Student: The target is a putative IMPACT family translation regulator from Deinococcus, possibly just one domain of it: MNLGTGGLVRAYGGTAAACLSAAPRTLVRPRQTLTVSVPFEHVGALYHLLGTLDTVRGEETYGAHGVTLGAQLYPEDAGAFTRHLLDATRGAAVIEHGRGGA

The starting design is an 87-residue minibinder: SFYLERRARNLIARIKREGPNVNPKEAIRDFDNILKDMVKEGIISRQMARIMKRLFEEAFSGPEVSKESVRIAIVYTKMLLAIVEAQ

Structure prediction before any mutation:
């Protein structure tokens, strides 16, 4: 406990977190980009699953086929997301990995 | 048709503007009316319309309107608009 701001962070536990969320203290980790397509009957599953993750949503395109969107998510979430979406769509989802920040 | 495109755009705009305050019954009614007119014009089948209505209703199946409900409803309405525009 010999470095300057250690006590400040711990002392601000709950309250400081609220203040510091307006001025983030942690480094932003890169996300990787996925391009995801689902048939229209699986749009709910896609958006509900994305809602459980810390993602950045990109461009969406729409048609009779369904929806295609870009999503940026942390690398540790990408495997589980892919597995869950393929299961929920019975393999109908198409997931392509991009070169984004990963 | 331009009329169907306008109806879909208006519904999208209302859902975006109202967000979680959107009235699900009114949104579902308006969405269904667009579907019915699309069937009448031969743009979609009656079976497709029934499926899309069910999916839209499911977005609002919870006890309250969530951010995800709003997002899903907008996506389905944008899909109707895209289908109409492709005619």
């Amino acid at each position: 406990m010999n470095l300057g701001t250690g006590g400040l962070v711990r002392a601000y536990g709950g309250t400081a977190a609220a203040c510091l969320s307006a001025a983030p203290r942690t480094l932003v980790r890169p996300r990787q980009t996925l391009t995801v397509s689902v048939p229209f009957e699986h749009v709910g599953a896609l958006y509900h699953l994305l809602g459980t993750l810390d993602t950045v949503r990109g461009e969406e395109t729409y048609g009779a086929h369904g929806v295609t969107l870009g999503a940026q998510l942390y690398p540790e979430d990408a495997g589980a997301f892919t597995r869950h979406l393929l299961d929920a769509t019975r393999g109908a989802a198409v997931i392509e990995h991009g070169r984004g920040g990963a | 048709s331009f009329y169907l495109e306008r109806r879909a755009r208006n519904l999208i705009a209302r859902i975006k503007r109202e967000g979680p305050n959107v009235n699900p019954k009114e949104a579902i009614r308006d969405f269904d009316n667009i579907l019915k007119d699309m069937v009448k014009e031969g743009i979609i089948s009656r079976q497709m319309a029934r499926i899309m209505k069910r999916l839209f209703e499911e977005a609002f199946s919870g006890p309250e309107v969530s951010k995800e409900s709003v997002r899903i409803a907008i996506v389905y309405t944008k899909m109707l608009l895209a289908i109409v525009e492709a005619q």

How does it sit on the target?

Tutor: These structures and binding effects are computed, not measured, and may be mistaken. The binder's helix 4 supplies most of the interface. Its E68, R71 and I72 lie against a target helix bearing G44, Y47 and H48. Further along, binder V75, Y76, K78, M79, A82 and I83 cover target V43, the strand residues Y62 and V67, and the loop residues F40, A64 and G66. From helix 3, binder I51, M52 and L55 gather around target F40.

Student: Would M79R leave the binder holding the target any differently from the starting design?

Tutor: Yes, far more weakly, by prediction. The binder's M79 lies against target F40, Y62 and G66, whereas the arginine variant has no reliable pose. A charge is probably hard to accommodate on this largely nonpolar patch.

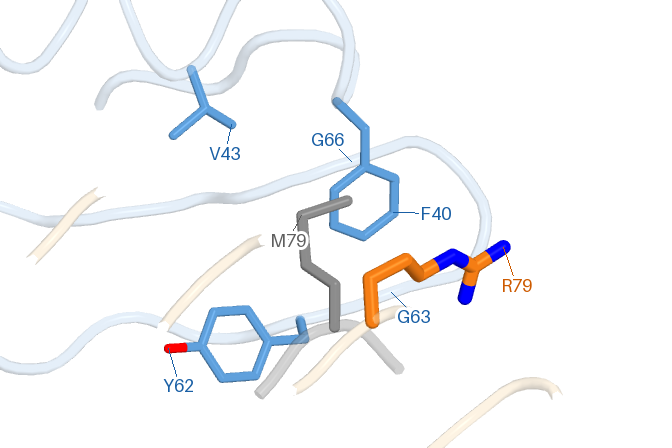
M79R near target F40, Y62 and G66, with the old side chain gray, the new one orange and target residues blue. Dashes in these pictures mark polar contacts in a single prediction; the description keeps to bonds found in a majority of the models.

Student: Claim: the M79N variant and the running best bind about equally. True or false?

Tutor: False; it is predicted to bind much worse, again without a dependable pose. Asparagine is uncharged but short and polar, which suggests the patch needs methionine's greasy reach.

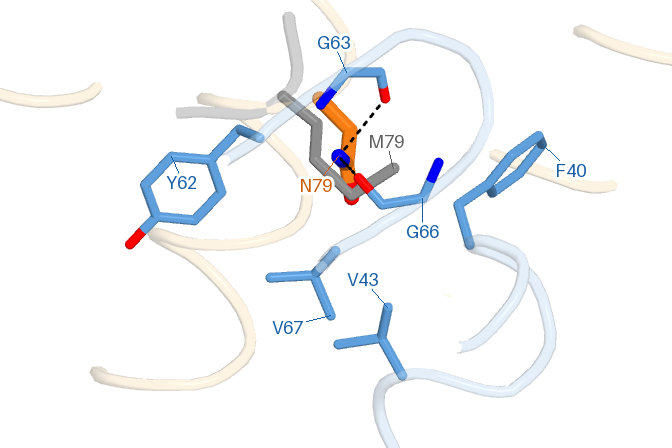
M79N with target F40, V43, Y62 and G66.

Student: Is Y76F better, worse or the same as the running best?

Tutor: Worse, in the prediction. Binder Y76 touches target F40 and V43 and hydrogen-bonds to the F40 backbone. Phenylalanine keeps only V43, and binder I83 also loses target A64. The missing hydroxyl probably anchors the ring.

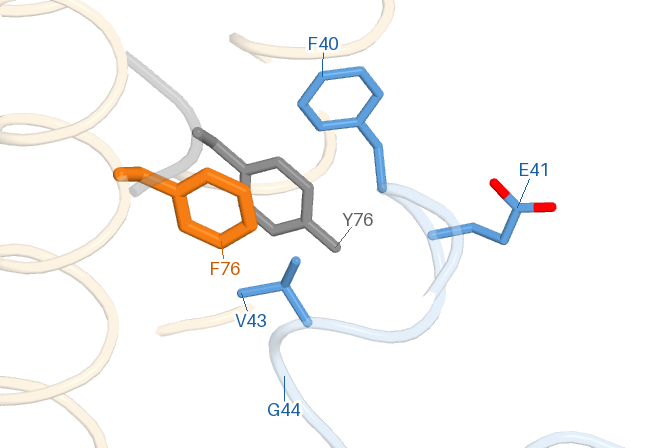
Y76F beside target F40 and V43.

Student: Does R71S compromise binding relative to the running best?

Tutor: No, it is predicted to match it. Binder R71 rests on target Y47, close to the like-charged R57. Serine keeps Y47 without that repulsion, and binder K78 gains a salt bridge to target E60. However, binder V75 loses target Y62 and I83 loses A64, so gains and losses may cancel.

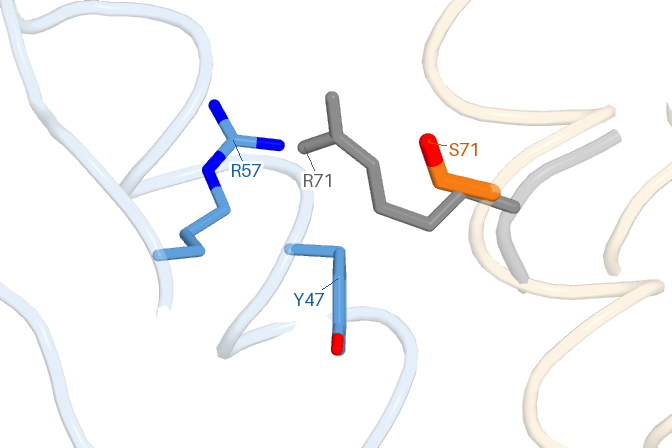
R71S near target Y47 and R57.

Student: Would E68D with I72P change how the binder holds the target?

Tutor: Yes, the expected binding is far weaker. Binder E68 touches target H48, and I72 nestles among G44, Y47 and H48, but the variant cannot be placed with confidence. Proline could disrupt helix 4, though the two substitutions are not separated here.

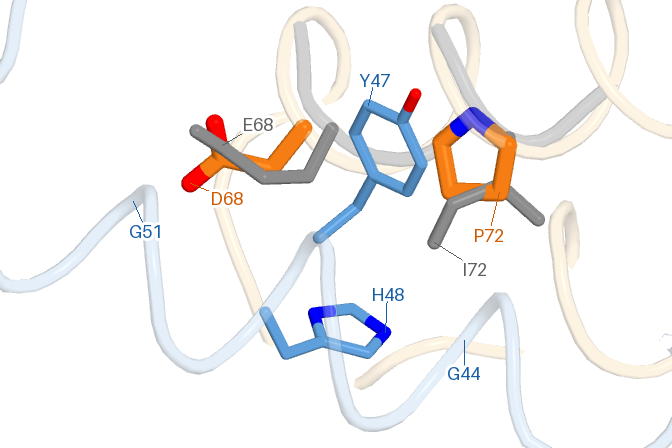
I72P and E68D, with the variant laid onto the earlier design's pose, near target G44, Y47 and H48.

Student: Claim: I51E binds about as well as the running best. True or false?

Tutor: False; it is predicted to bind better, and becomes the running best. Isoleucine and glutamate at this helix 3 position both lie against target F40, so the contacts do not explain the gain.

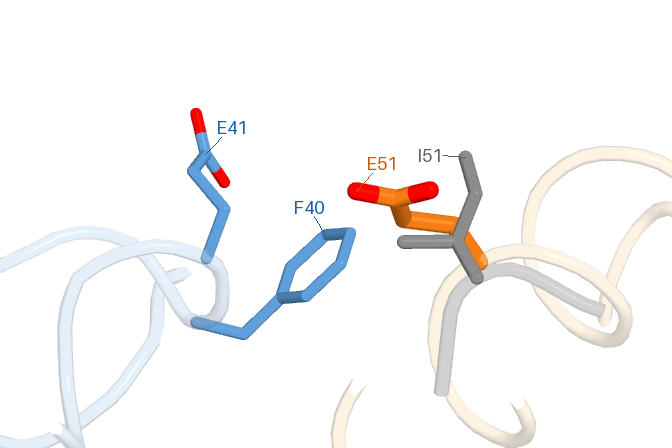
I51E beside target F40 and E41.

Student: Is E26A with R71H better, worse or the same?

Tutor: Better, as modelled, and both join I51E in the running best. Binder position 26, in helix 2, has no lasting target contact either way. H71 keeps target Y47, drops the like-charge encounter with R57 and hydrogen-bonds to E60. That bond might be what serine lacks, but E26A could also contribute.

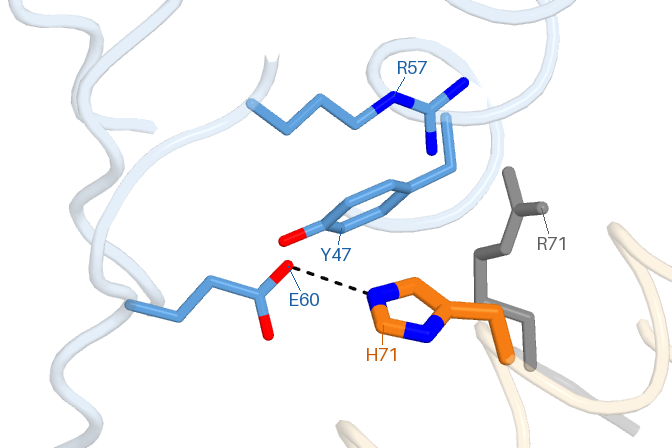
R71H with target Y47, R57 and E60.

Student: Does F2L compromise binding?

Tutor: No, predicted binding is about level, and F2 stays. Neither side chain at this helix 1 position makes steady contact with the target, which probably explains the indifference.

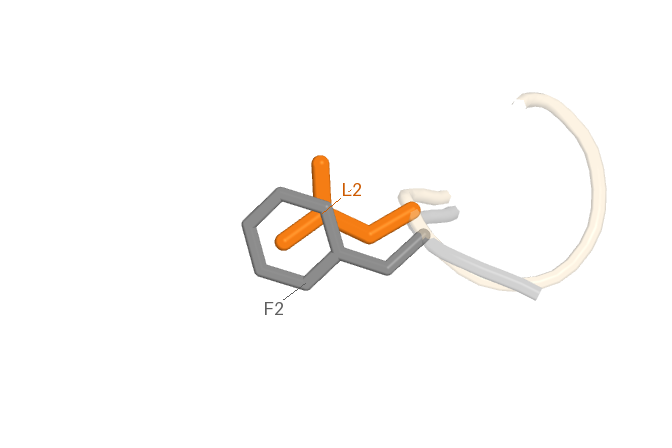
F2L, with no target residue close enough to be drawn.

Student: Would M48Q make any difference to binding?

Tutor: Yes, it is computed to weaken it greatly. In the running best, M48 in the binder's helix 3 touches target A64, and glutamine loses that contact. A polar amide presumably suits alanine's methyl group poorly, although the drop is large for so small a contact.

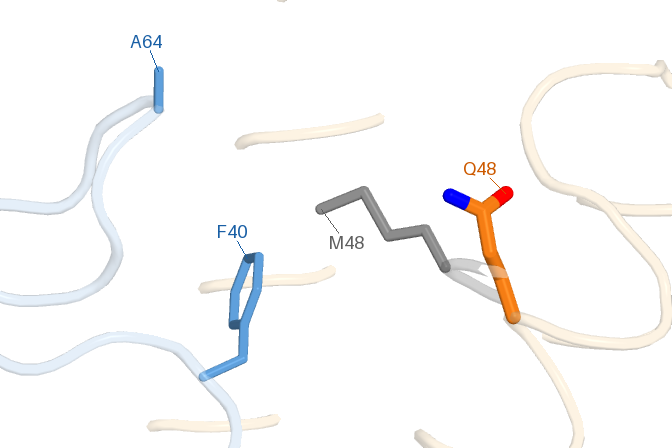
M48Q near target F40 and A64.

Student: Claim: E68T and the running best bind about equally. True or false?

Tutor: False; the prediction favors E68T, which is carried forward. Glutamate at this helix 4 position touches only target H48, while threonine touches both Y47 and H48. Its compact, branched side chain may fit more snugly against the two rings.

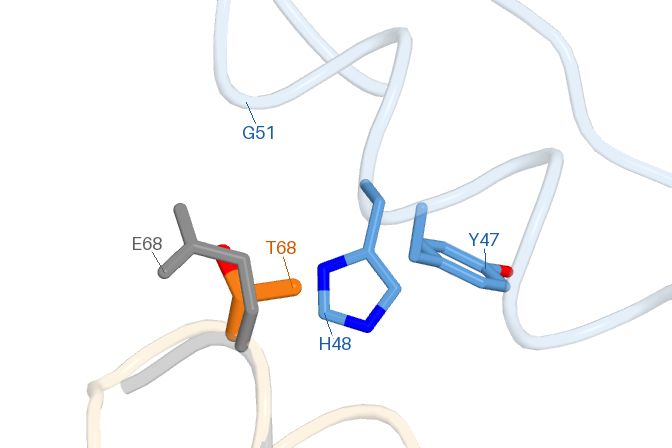
E68T against target Y47 and H48.

Student: Is I72L with Y76T better, worse or the same?

Tutor: Far worse, by prediction, with no trustworthy pose. Leucine changes the shape that binder I72 presents to target G44, Y47 and H48. Threonine lacks the ring and reach that let Y76 meet V43 and the F40 backbone. Either or both could be responsible.

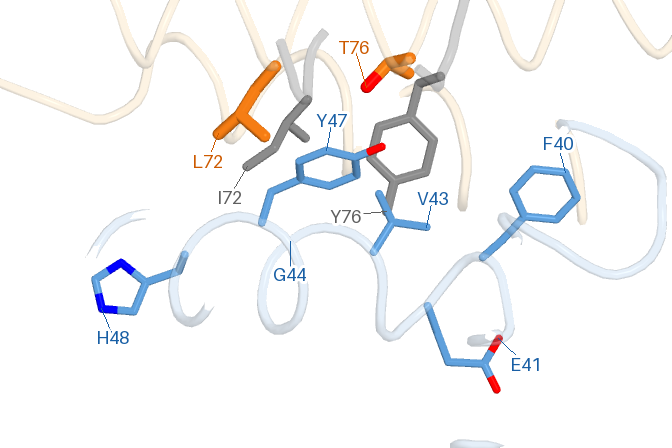
I72L and Y76T with target F40, V43, G44, Y47 and H48.

Student: Does T68V with Y76M compromise binding?

Tutor: Yes, it is expected to. Valine keeps threonine's contacts with target Y47 and H48. Methionine loses Y76's hydrogen bond and its packing on target F40 and V43, although binder M79 now reaches V43. Given Y76F, I suspect position 76, but this pair cannot settle it.

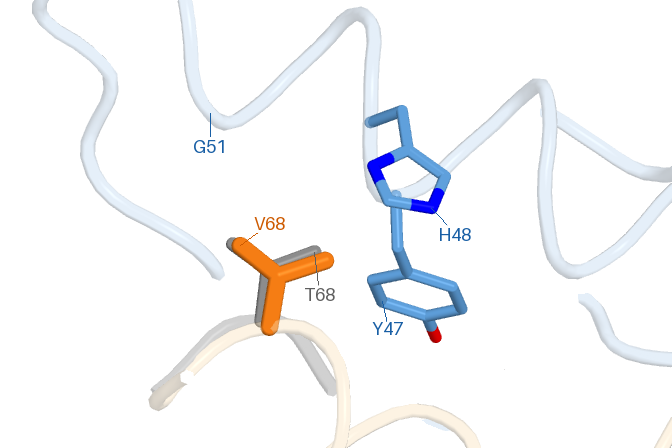
T68V near target Y47 and H48.

Student: Would E51L with T68N alter binding?

Tutor: Yes, it is modelled as much weaker. Leucine still touches target F40, as glutamate does. Asparagine keeps target Y47 but loses H48, and binder V75 loses target V67. Helix 4 may sit less well, but neither substitution can be blamed alone.

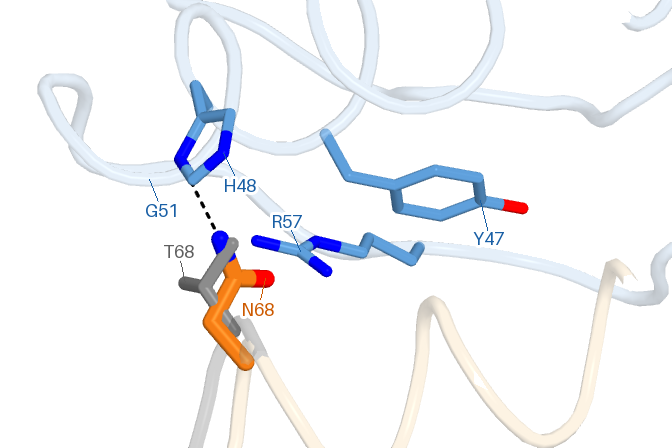
T68N near target Y47, H48 and R57.

Student: Claim: H71P binds about as well as the running best. True or false?

Tutor: False; predicted binding is far worse. Proline still touches target Y47 but loses the hydrogen bond to E60. Binder T68 gains a hydrogen bond to target H48 yet loses Y47, and binder E51 loses target F40. Since serine is tolerated here, proline's distortion of the helix is a likely cause.

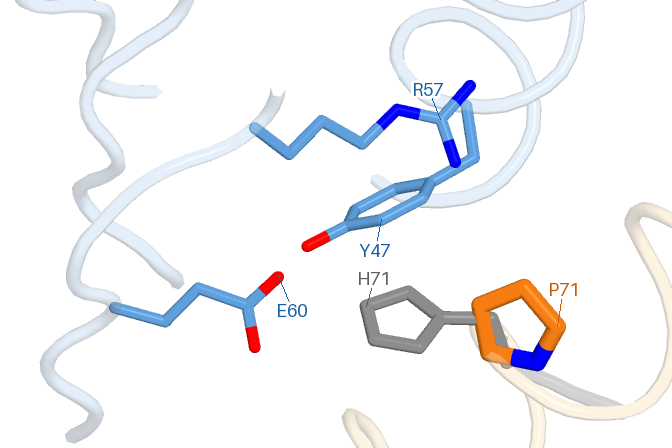
H71P with target Y47, R57 and E60.

Student: Is I72S with M79H better, worse or the same?

Tutor: Much worse, as computed, and no convincing pose emerges. Binder I72 covers target G44, Y47 and H48, while M79 in the running best covers F40, G66 and V67. Both nonpolar side chains become more polar, which plausibly undermines the packing, though their shares are unknown.

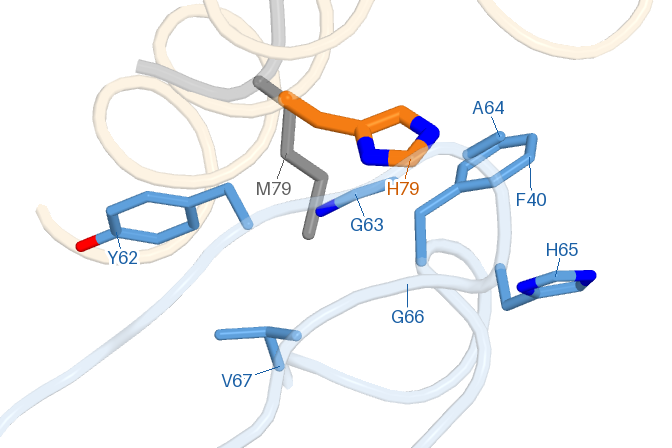
M79H near target F40, Y62, G66 and V67.

Student: Does A82Q compromise binding?

Tutor: Yes, according to the prediction. Glutamine touches target Y62 just as alanine does, but binder V75 loses target V67. The larger side chain may nudge helix 4 out of position.

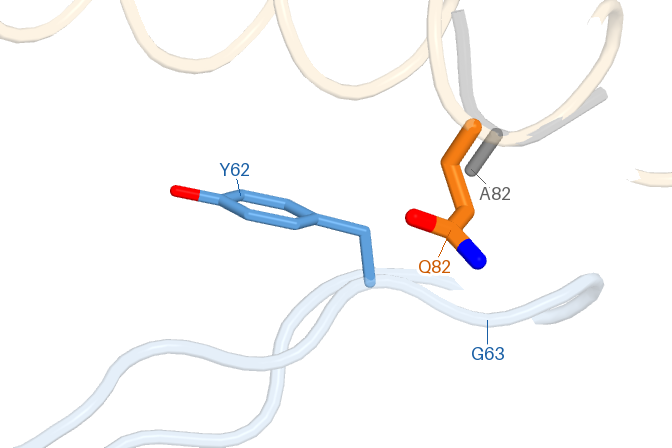
A82Q beside target Y62 and G63.

Student: Would A82G leave binding any different?

Tutor: Yes, it is predicted to be weaker. Glycine loses the contact with target Y62 and also tends to destabilize helices. Alanine seems big enough to reach the ring without crowding it.

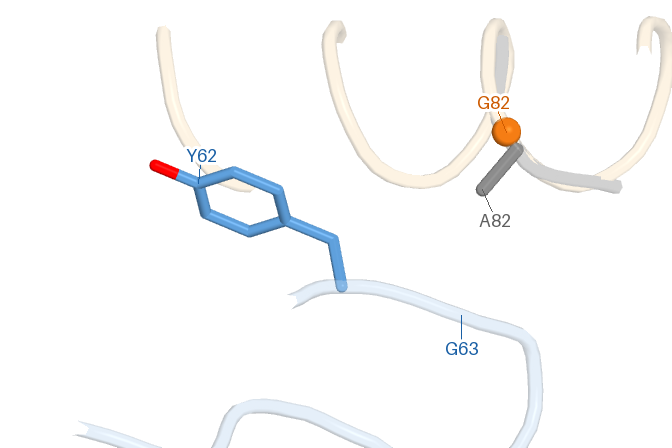
A82G beside target Y62 and G63.

Student: Claim: M79N, made on the current running best, binds about equally. True or false?

Tutor: False; it is predicted to bind far worse. This time there is a pose: asparagine keeps target F40 and hydrogen-bonds to the backbone of G63 and G66, but loses methionine's packing on G66 and V67. The new bonds apparently cannot replace that nonpolar contact.

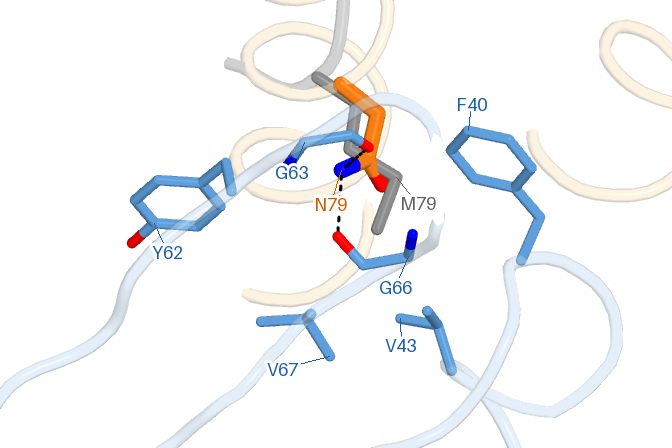
M79N with target F40, G63, G66 and V67.

Student: Which design is best overall?

Tutor: The one carrying E26A, I51E, E68T and R71H. It has a confidently modelled interface and is predicted to bind far better than the start. Its sequence is: SFYLERRARNLIARIKREGPNVNPKAAIRDFDNILKDMVKEGIISRQMAREMKRLFEEAFSGPEVSKTSVHIAIVYTKMLLAIVEAQ

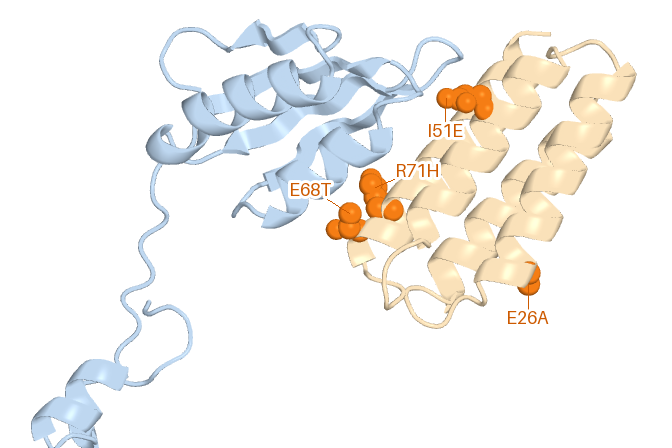
The final complex, with the target pale blue, the binder pale orange and the side chains that differ from the start as orange spheres.

Student: What does this target want from a binder?

Tutor: The predictions favor an intact helix laying nonpolar side chains across the target's F40, V43, Y47, Y62 and V67. On the binder, that means methionine at 79, tyrosine at 76 with its hydroxyl reaching the F40 backbone, and a small alanine at 82 against Y62. I72 and V75 are central too, though I72 is only changed in pairs and V75 is never changed. From helix 3, the predictions favor methionine at 48 against target A64, with M52 and L55 also lining F40.

Polar side chains suit other binder positions: glutamate at 51, threonine at 68 against target Y47 and H48, and histidine at 71 reaching target E60, although that gain comes together with E26A.

The predictions argue against proline in helix 4, polar or charged replacements for M79, glutamine at 48, removing the Y76 hydroxyl, and either glutamine or glycine at 82. Here, new hydrogen bonds do not appear to make up for lost nonpolar packing.